Designing a minibinder for a DUF1905 domain-containing protein

The target is a DUF1905 domain-containing protein from Bacteroidota.

Target sequence: MSSSITNKKAEFQAVLQPVDGRMIHHVILVPLDVCTLFRENKGAIRIMCSIKGLEEFPCALNPREDRYVIMASKQLIKKHKLLPGVPFIVHIRTDLNDGLEIPDELLEVMNQDDHFRSLFEALLPGQKRGYLYYIRSAKSVDTRIKRCLDMAYKMKAGLLYYQKPKE

Starting binder sequence: MTKEEIGKKFIEVAEELDEMIDEYDSDPADDFADALAELYAKYVNNYDDMNDQDVLFLLSLLELVKSDFDDYVEEVKNQ

Backbone model:
Amino acid sequence: MSSSITNKKAEFQAVLQPVDGRMIHHVILVPLDVCTLFRENKGAIRIMCSIKGLEEFPCALNPREDRYVIMASKQLIKKHKLLPGVPFIVHIRTDLNDGLEIPDELLEVMNQDDHFRSLFEALLPGQKRGYLYYIRSAKSVDTRIKRCLDMAYKMKAGLLYYQKPKE
Amino acid sequence: MTKEEIGKKFIEVAEELDEMIDEYDSDPADDFADALAELYAKYVNNYDDMNDQDVLFLLSLLELVKSDFDDYVEEVKNQ
């Protein structure tokens, strides 16, 4: 099937760049040569990111003006012990699953519930990525299972805002 | 609801949730904060290109995070 996914990778030095945001006050600017390497369209690029040599996490290169940024939440800064003005090494690579890797917990729920599986499979890729991130951001298996079951219930019941017809 | 009305609701819920999560110092609270920050980032970076259904979808995800956080708070209170 498709083999259009290219395995790109880069390493660069960064410092936290302040931005005027309400909940996210910093970004990681991606150097222009790395932006050129990864640029494929105008949308966000799905990557696996490692900061200071620590465990990779899925995220995105988000377009901003003439380049990409990686959003640096308070929690990302805290977890990686990033300090203002102190450089750190960032490694990035293409997310070979394009952000669509199905966690084991979700796969199990979908295997046992054909109605939910059909609803999830009908989502647009961006919608799927949102739900996958929501599930994946929980550390414990029990919490991830709870999120899968709650999502399945609400989707089947038509209780989410996006499922309501436009008035 | 117009796109602008939905966006205002998204920001209102997100900011309130951020404040409530900040009251906790725990691994689950960090997970909620990460999920919230990702949703906020999608909103800020893509709002101009979204239609009303796109923003409704983000609000739907935000409500899932809030619901899960509310459950967490209830569990902590029952200890």

All structures and binding effects described here are computed predictions, not measurements.

1. What does Asp27Glu, in the binder's second helix, do to the starting design? Prediction: The mutation is harmless, leaving the design about where it was. Asp27 has no steady partner, whereas the longer glutamate reaches target Lys139 and forms a salt bridge. Competition from water may limit what that pairing is worth. The starting design remains the parent sequence, the best so far and the basis for the next variant.

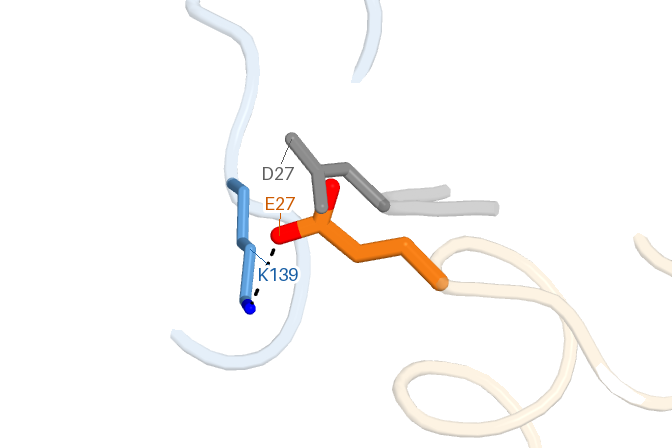
Asp27Glu beside target Lys139, with the old side chain in gray, the new one in orange and target residues in blue. Each close-up shows one of several predicted models, with close polar atoms joined by dashes; only those that persist from model to model count as bonds in the text.

2. How does Ala14Phe/Leu56Val, in the first and third helices, fare? Prediction: This pair is harmful, and the parent sequence stays. Before mutation, Ala14 touches target Met23, and Leu56 rests against target Tyr161 and Tyr162. The variant cannot be placed reliably on the target, so there are no new contacts to compare. Crowding by phenylalanine and the shorter reach of valine are both possible causes.

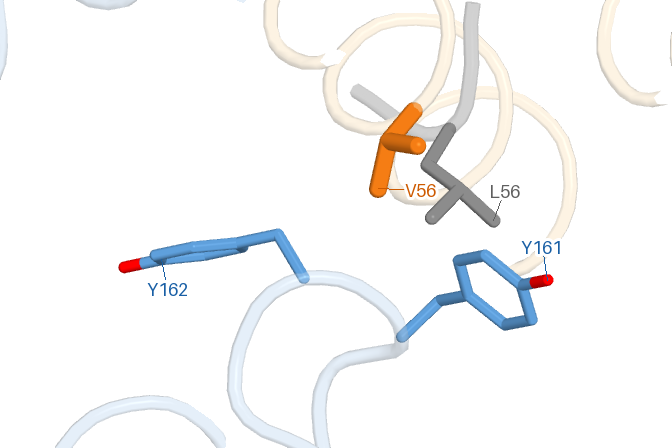
Leu56Val with target Tyr161 and Tyr162.

3. What follows from Ala37Tyr in the second helix? Prediction: It is very helpful. Alanine only grazes target Ile24 and Ser73, while tyrosine lies against Met23, Ile24, Ser73, Lys74 and Gln75. The large ring probably fills space that a methyl group leaves open. Nearby, binder Asp34 gains a hydrogen bond to target Gln75, and binder Asp31 a salt bridge to target Lys139. This variant becomes the parent sequence.

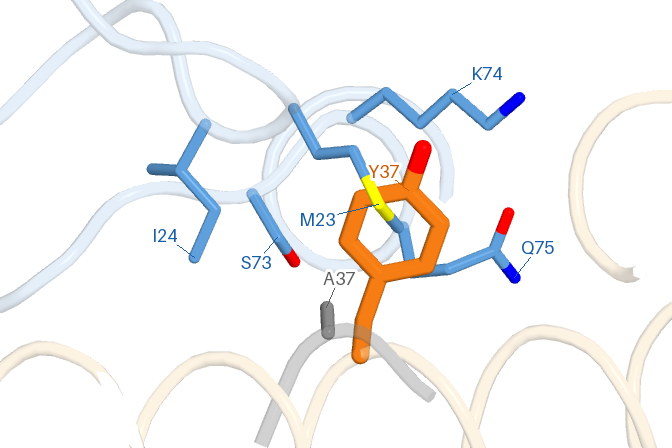
Ala37Tyr among target Met23, Ile24, Ser73, Lys74 and Gln75.

4. How does the third helix respond to Ser60Ala/Leu64Met? Prediction: The combination is harmful and is set aside. Alanine still touches target Leu160 but lacks the hydroxyl that lets Ser60 hydrogen-bond to the backbone of target Tyr161 and Tyr162. Methionine keeps leucine's target partners, Tyr134, Met151, Lys154 and Leu160. The lost hydrogen bonds are the likelier cause, though neither mutation is tested alone.

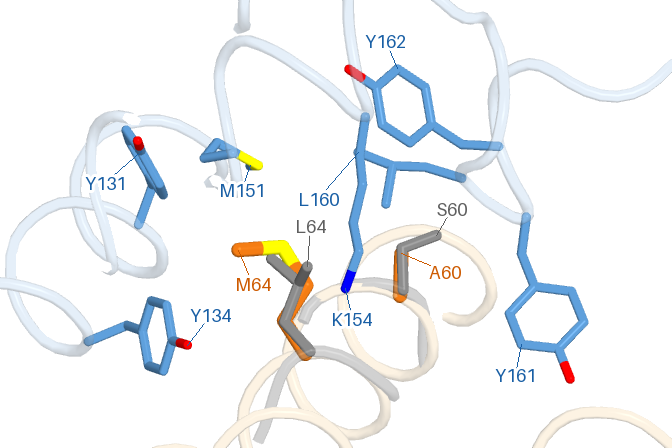
Ser60Ala/Leu64Met with target Tyr131, Tyr134, Met151, Lys154, Leu160, Tyr161 and Tyr162.

5. What is the effect of Tyr37Ala/Gln53Asp, in the second and third helices? Prediction: This variant is very harmful. Of the tyrosine's target partners, alanine retains only Ile24. Asp53 forms a salt bridge with target Lys166, which glutamine merely brushed, but this does not compensate. Given the effect of Ala37Tyr alone, removing the ring probably explains the decline. The parent sequence is kept.

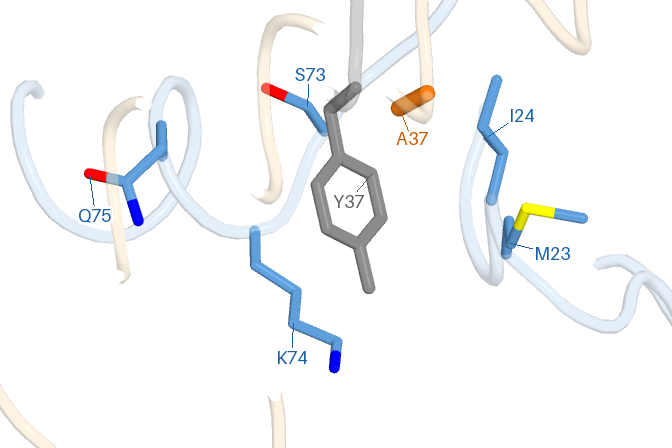
Tyr37Ala facing target Met23, Ile24, Ser73, Lys74 and Gln75.

6. Where does Ala41Ser, in the second helix, leave the design? Prediction: The swap is harmless, with no clear gain, and is not carried forward. Alanine sits against target Met71, while serine makes only glancing contact with Met71 and Ile24. Their similar size may be why either is tolerated.

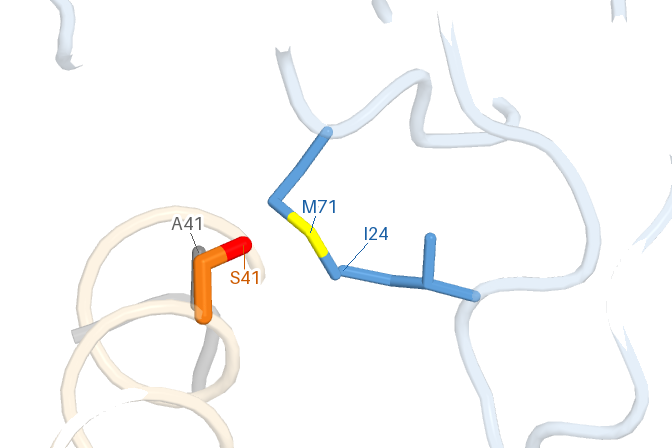
Ala41Ser near target Ile24 and Met71.

7. And Ala33Thr, earlier in the same helix? Prediction: Threonine is harmful here, so the parent sequence keeps alanine. Ala33 nestles against target Gln75, whereas Thr33 has no lasting contact. Binder Asp30, Asp31 and Asp34 also lose polar links to target Lys78, Lys139 and Gln75, respectively. Threonine branches close to the backbone and suits helices less well, so it may unsettle this stretch.

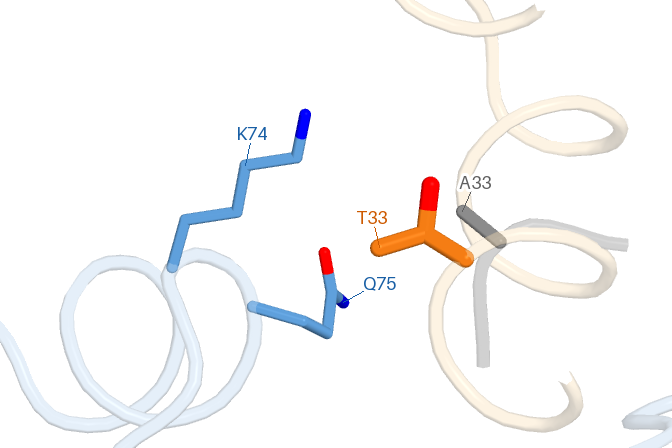
Ala33Thr beside target Lys74 and Gln75.

8. What comes of Phe32Asn/Asp34His, both in the second helix? Prediction: Together they are harmless, about level with the parent sequence, which stays. Either residue at position 32 hardly reaches target Arg147. Histidine gives up Asp34's hydrogen bond to target Gln75 and salt bridges to Lys79 and Lys139, bonding instead to target Tyr133. Binder Asp30 picks up Gln75 and Lys79, which may offset the loss.

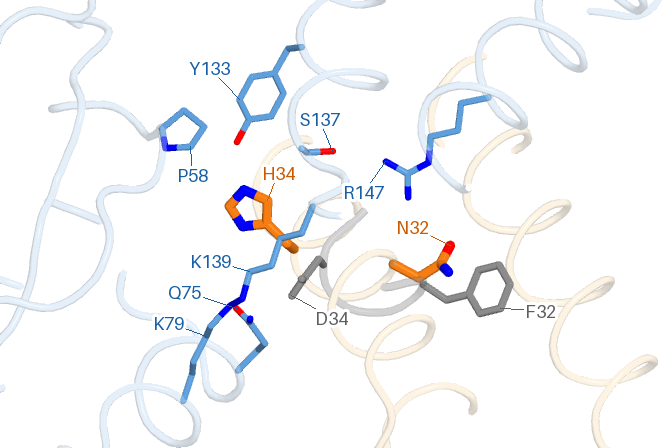
Phe32Asn/Asp34His with target Pro58, Gln75, Lys79, Tyr133, Ser137, Lys139 and Arg147.

9. How does Asp27Glu/Glu38Tyr, again in the second helix, compare? Prediction: The pair is very helpful, and both mutations enter the parent sequence. Glu27 leans on target Lys139, which aspartate scarcely reached. Tyr38 meets target Tyr133 as glutamate did, but an aromatic ring may offer it a broader, less polar surface. Asp27Glu alone changed little in the starting design, which points to Tyr38 without isolating it.

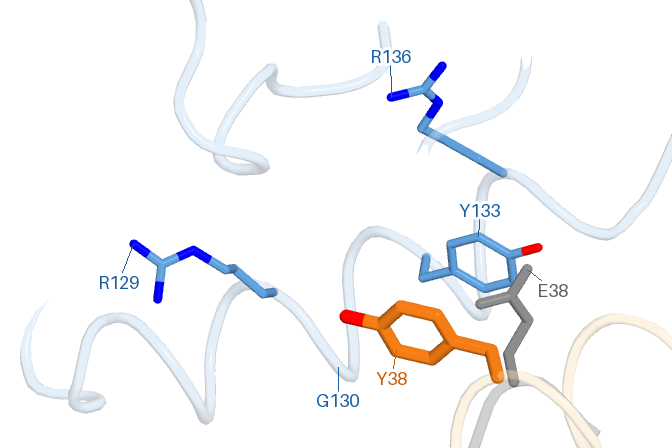
Glu38Tyr with target Arg129, Gly130, Tyr133 and Arg136.

10. What does Tyr40Asp do, further along that helix? Prediction: It is harmful and is not kept. Tyr40 covers target Met23 and Ile24, while aspartate touches only Met23. A short, charged side chain is probably a poor match for this hydrophobic pair, since burying its charge means shedding bound water.

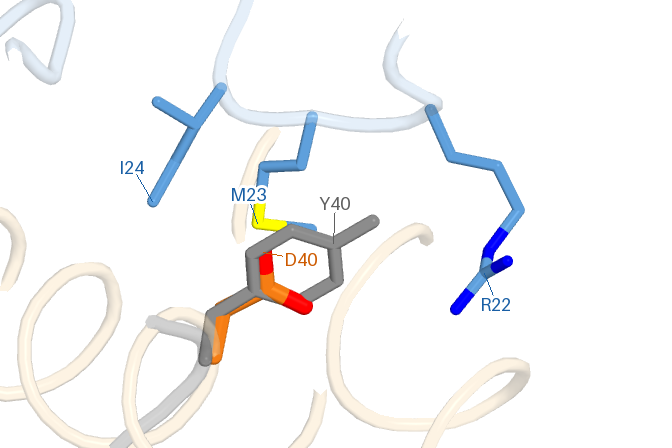
Tyr40Asp next to target Arg22, Met23 and Ile24.

11. How about Leu61Met in the third helix? Prediction: This is a harmless exchange that leaves the parent sequence in place. Leucine lies against target Gly130 and Tyr131, and methionine keeps both while adding Tyr134. The two hydrophobic side chains seem to serve about equally well, a reminder that an added contact need not improve a design.

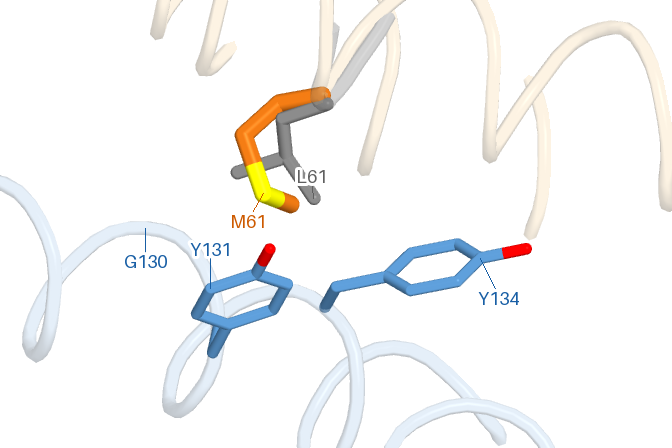
Leu61Met with target Gly130, Tyr131 and Tyr134.

12. What happens with Tyr37Ala/Asn45Glu in the second helix? Prediction: The combination is very harmful, and neither mutation is retained. Ala37 again reaches only target Ile24. Glu45 preserves asparagine's contacts with target Asn62 and Met71 but loses its hydrogen bond to Arg64, despite having the complementary charge. The missing tyrosine is probably the main cause, although Glu45 may contribute.

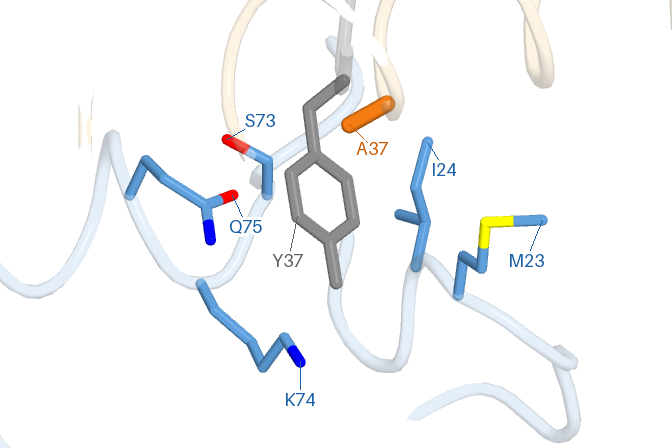
Tyr37Ala with target Met23, Ile24, Ser73, Lys74 and Gln75.

13. How does Ala14Ile/Tyr38Ser, in the first and second helices, turn out? Prediction: It is very harmful, so the parent sequence stands. Position 14 still touches target Met23, and position 38 still touches target Tyr133, so their partners alone do not explain the result. Serine offers much less surface than tyrosine, consistent with the ring mattering, but isoleucine could also crowd position 14.

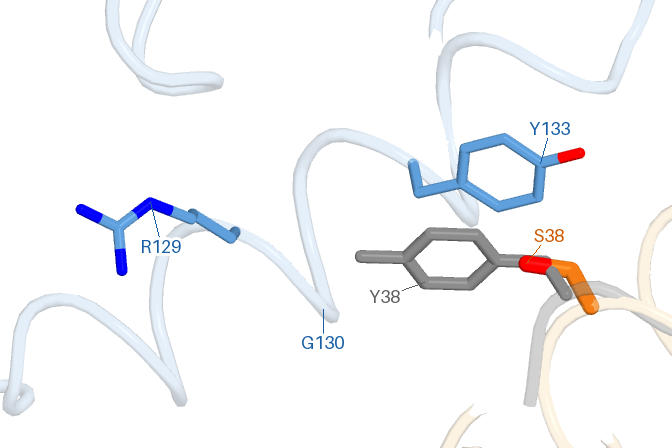
Tyr38Ser near target Arg129, Gly130 and Tyr133.

14. What results from Ser60Glu/Asp68Phe in the third helix? Prediction: These mutations are very harmful together and are dropped. Glu60 keeps serine's hydrogen bond to the backbone of target Tyr161 but loses the one to Tyr162. Phe68 removes a like-charge pairing with target Asp150 and lies against Tyr134, Lys146, Arg147 and Asp150, yet forfeits aspartate's hydrogen bond to Tyr134. Glutamate may be too long, or phenylalanine too nonpolar for its charged surroundings.

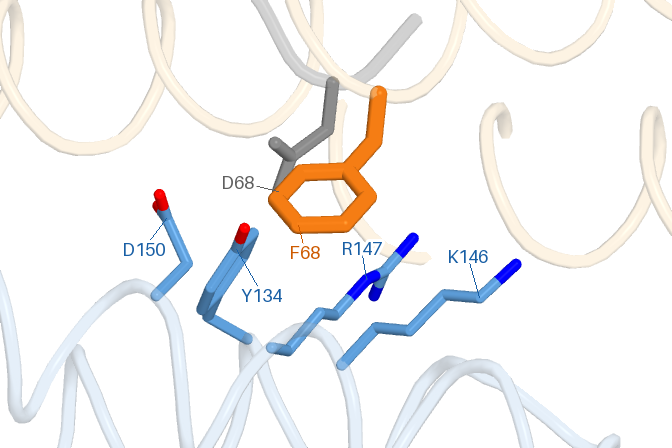
Asp68Phe among target Tyr134, Lys146, Arg147 and Asp150.

15. What does Phe32Ser/Ala35Phe bring to the second helix? Prediction: The variant is helpful and becomes the parent sequence. Position 32 stays at the fringe, just brushing target Arg147. Ala35 touched target Tyr134, while Phe35 spans both Tyr133 and Tyr134. Binder Asp34 also trades target Gln75 and Lys79 for Tyr133 and Ser137. Broader aromatic packing is a plausible explanation, although the two mutations are not tested separately.

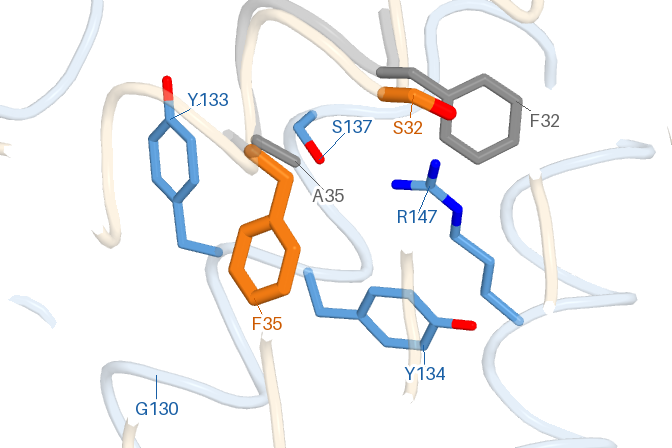
Phe32Ser/Ala35Phe with target Gly130, Tyr133, Tyr134, Ser137 and Arg147.

The best design overall carries Asp27Glu/Phe32Ser/Ala35Phe/Ala37Tyr/Glu38Tyr. It is predicted to be far better than the start, with a confidently modelled interface.

Final binder sequence: MTKEEIGKKFIEVAEELDEMIDEYDSEPADDSADFLYYLYAKYVNNYDDMNDQDVLFLLSLLELVKSDFDDYVEEVKNQ

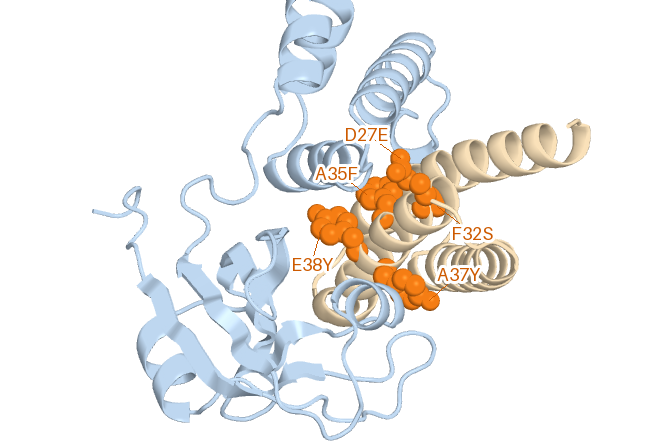
The whole final complex, with the target in pale blue, the binder in pale orange and side chains that differ from the start as orange spheres.

For this target, the predictions favor aromatic side chains along the binder's second helix. The clearest case is Tyr37, against target Met23, Ile24 and Ser73 through Gln75, supported by Tyr40 on Met23 and Ile24. Binder Tyr38 and Phe35 appear to suit the target helix bearing Tyr133 and Tyr134, though that evidence comes from paired mutations.

On the third helix, the favored arrangement has Ser60 hydrogen-bonding to the target backbone, hydrophobic residues at 56, 57, 61 and 64, and Asp68 beside target Tyr134 and Arg147. Elsewhere, acidic binder residues at 15, 18, 22, 25 and 30 pair with target Arg22, Lys74 and Lys78, although no variant tests them.

Binder positions 27, 32, 34, 41 and 61 tolerate some variation. The predictions argue against removing the rings at 37, 38 or 40 and against replacing the small Ala33 with threonine. Less certainly, they also discourage enlarging Ala14 or replacing Ser60 or Asp68.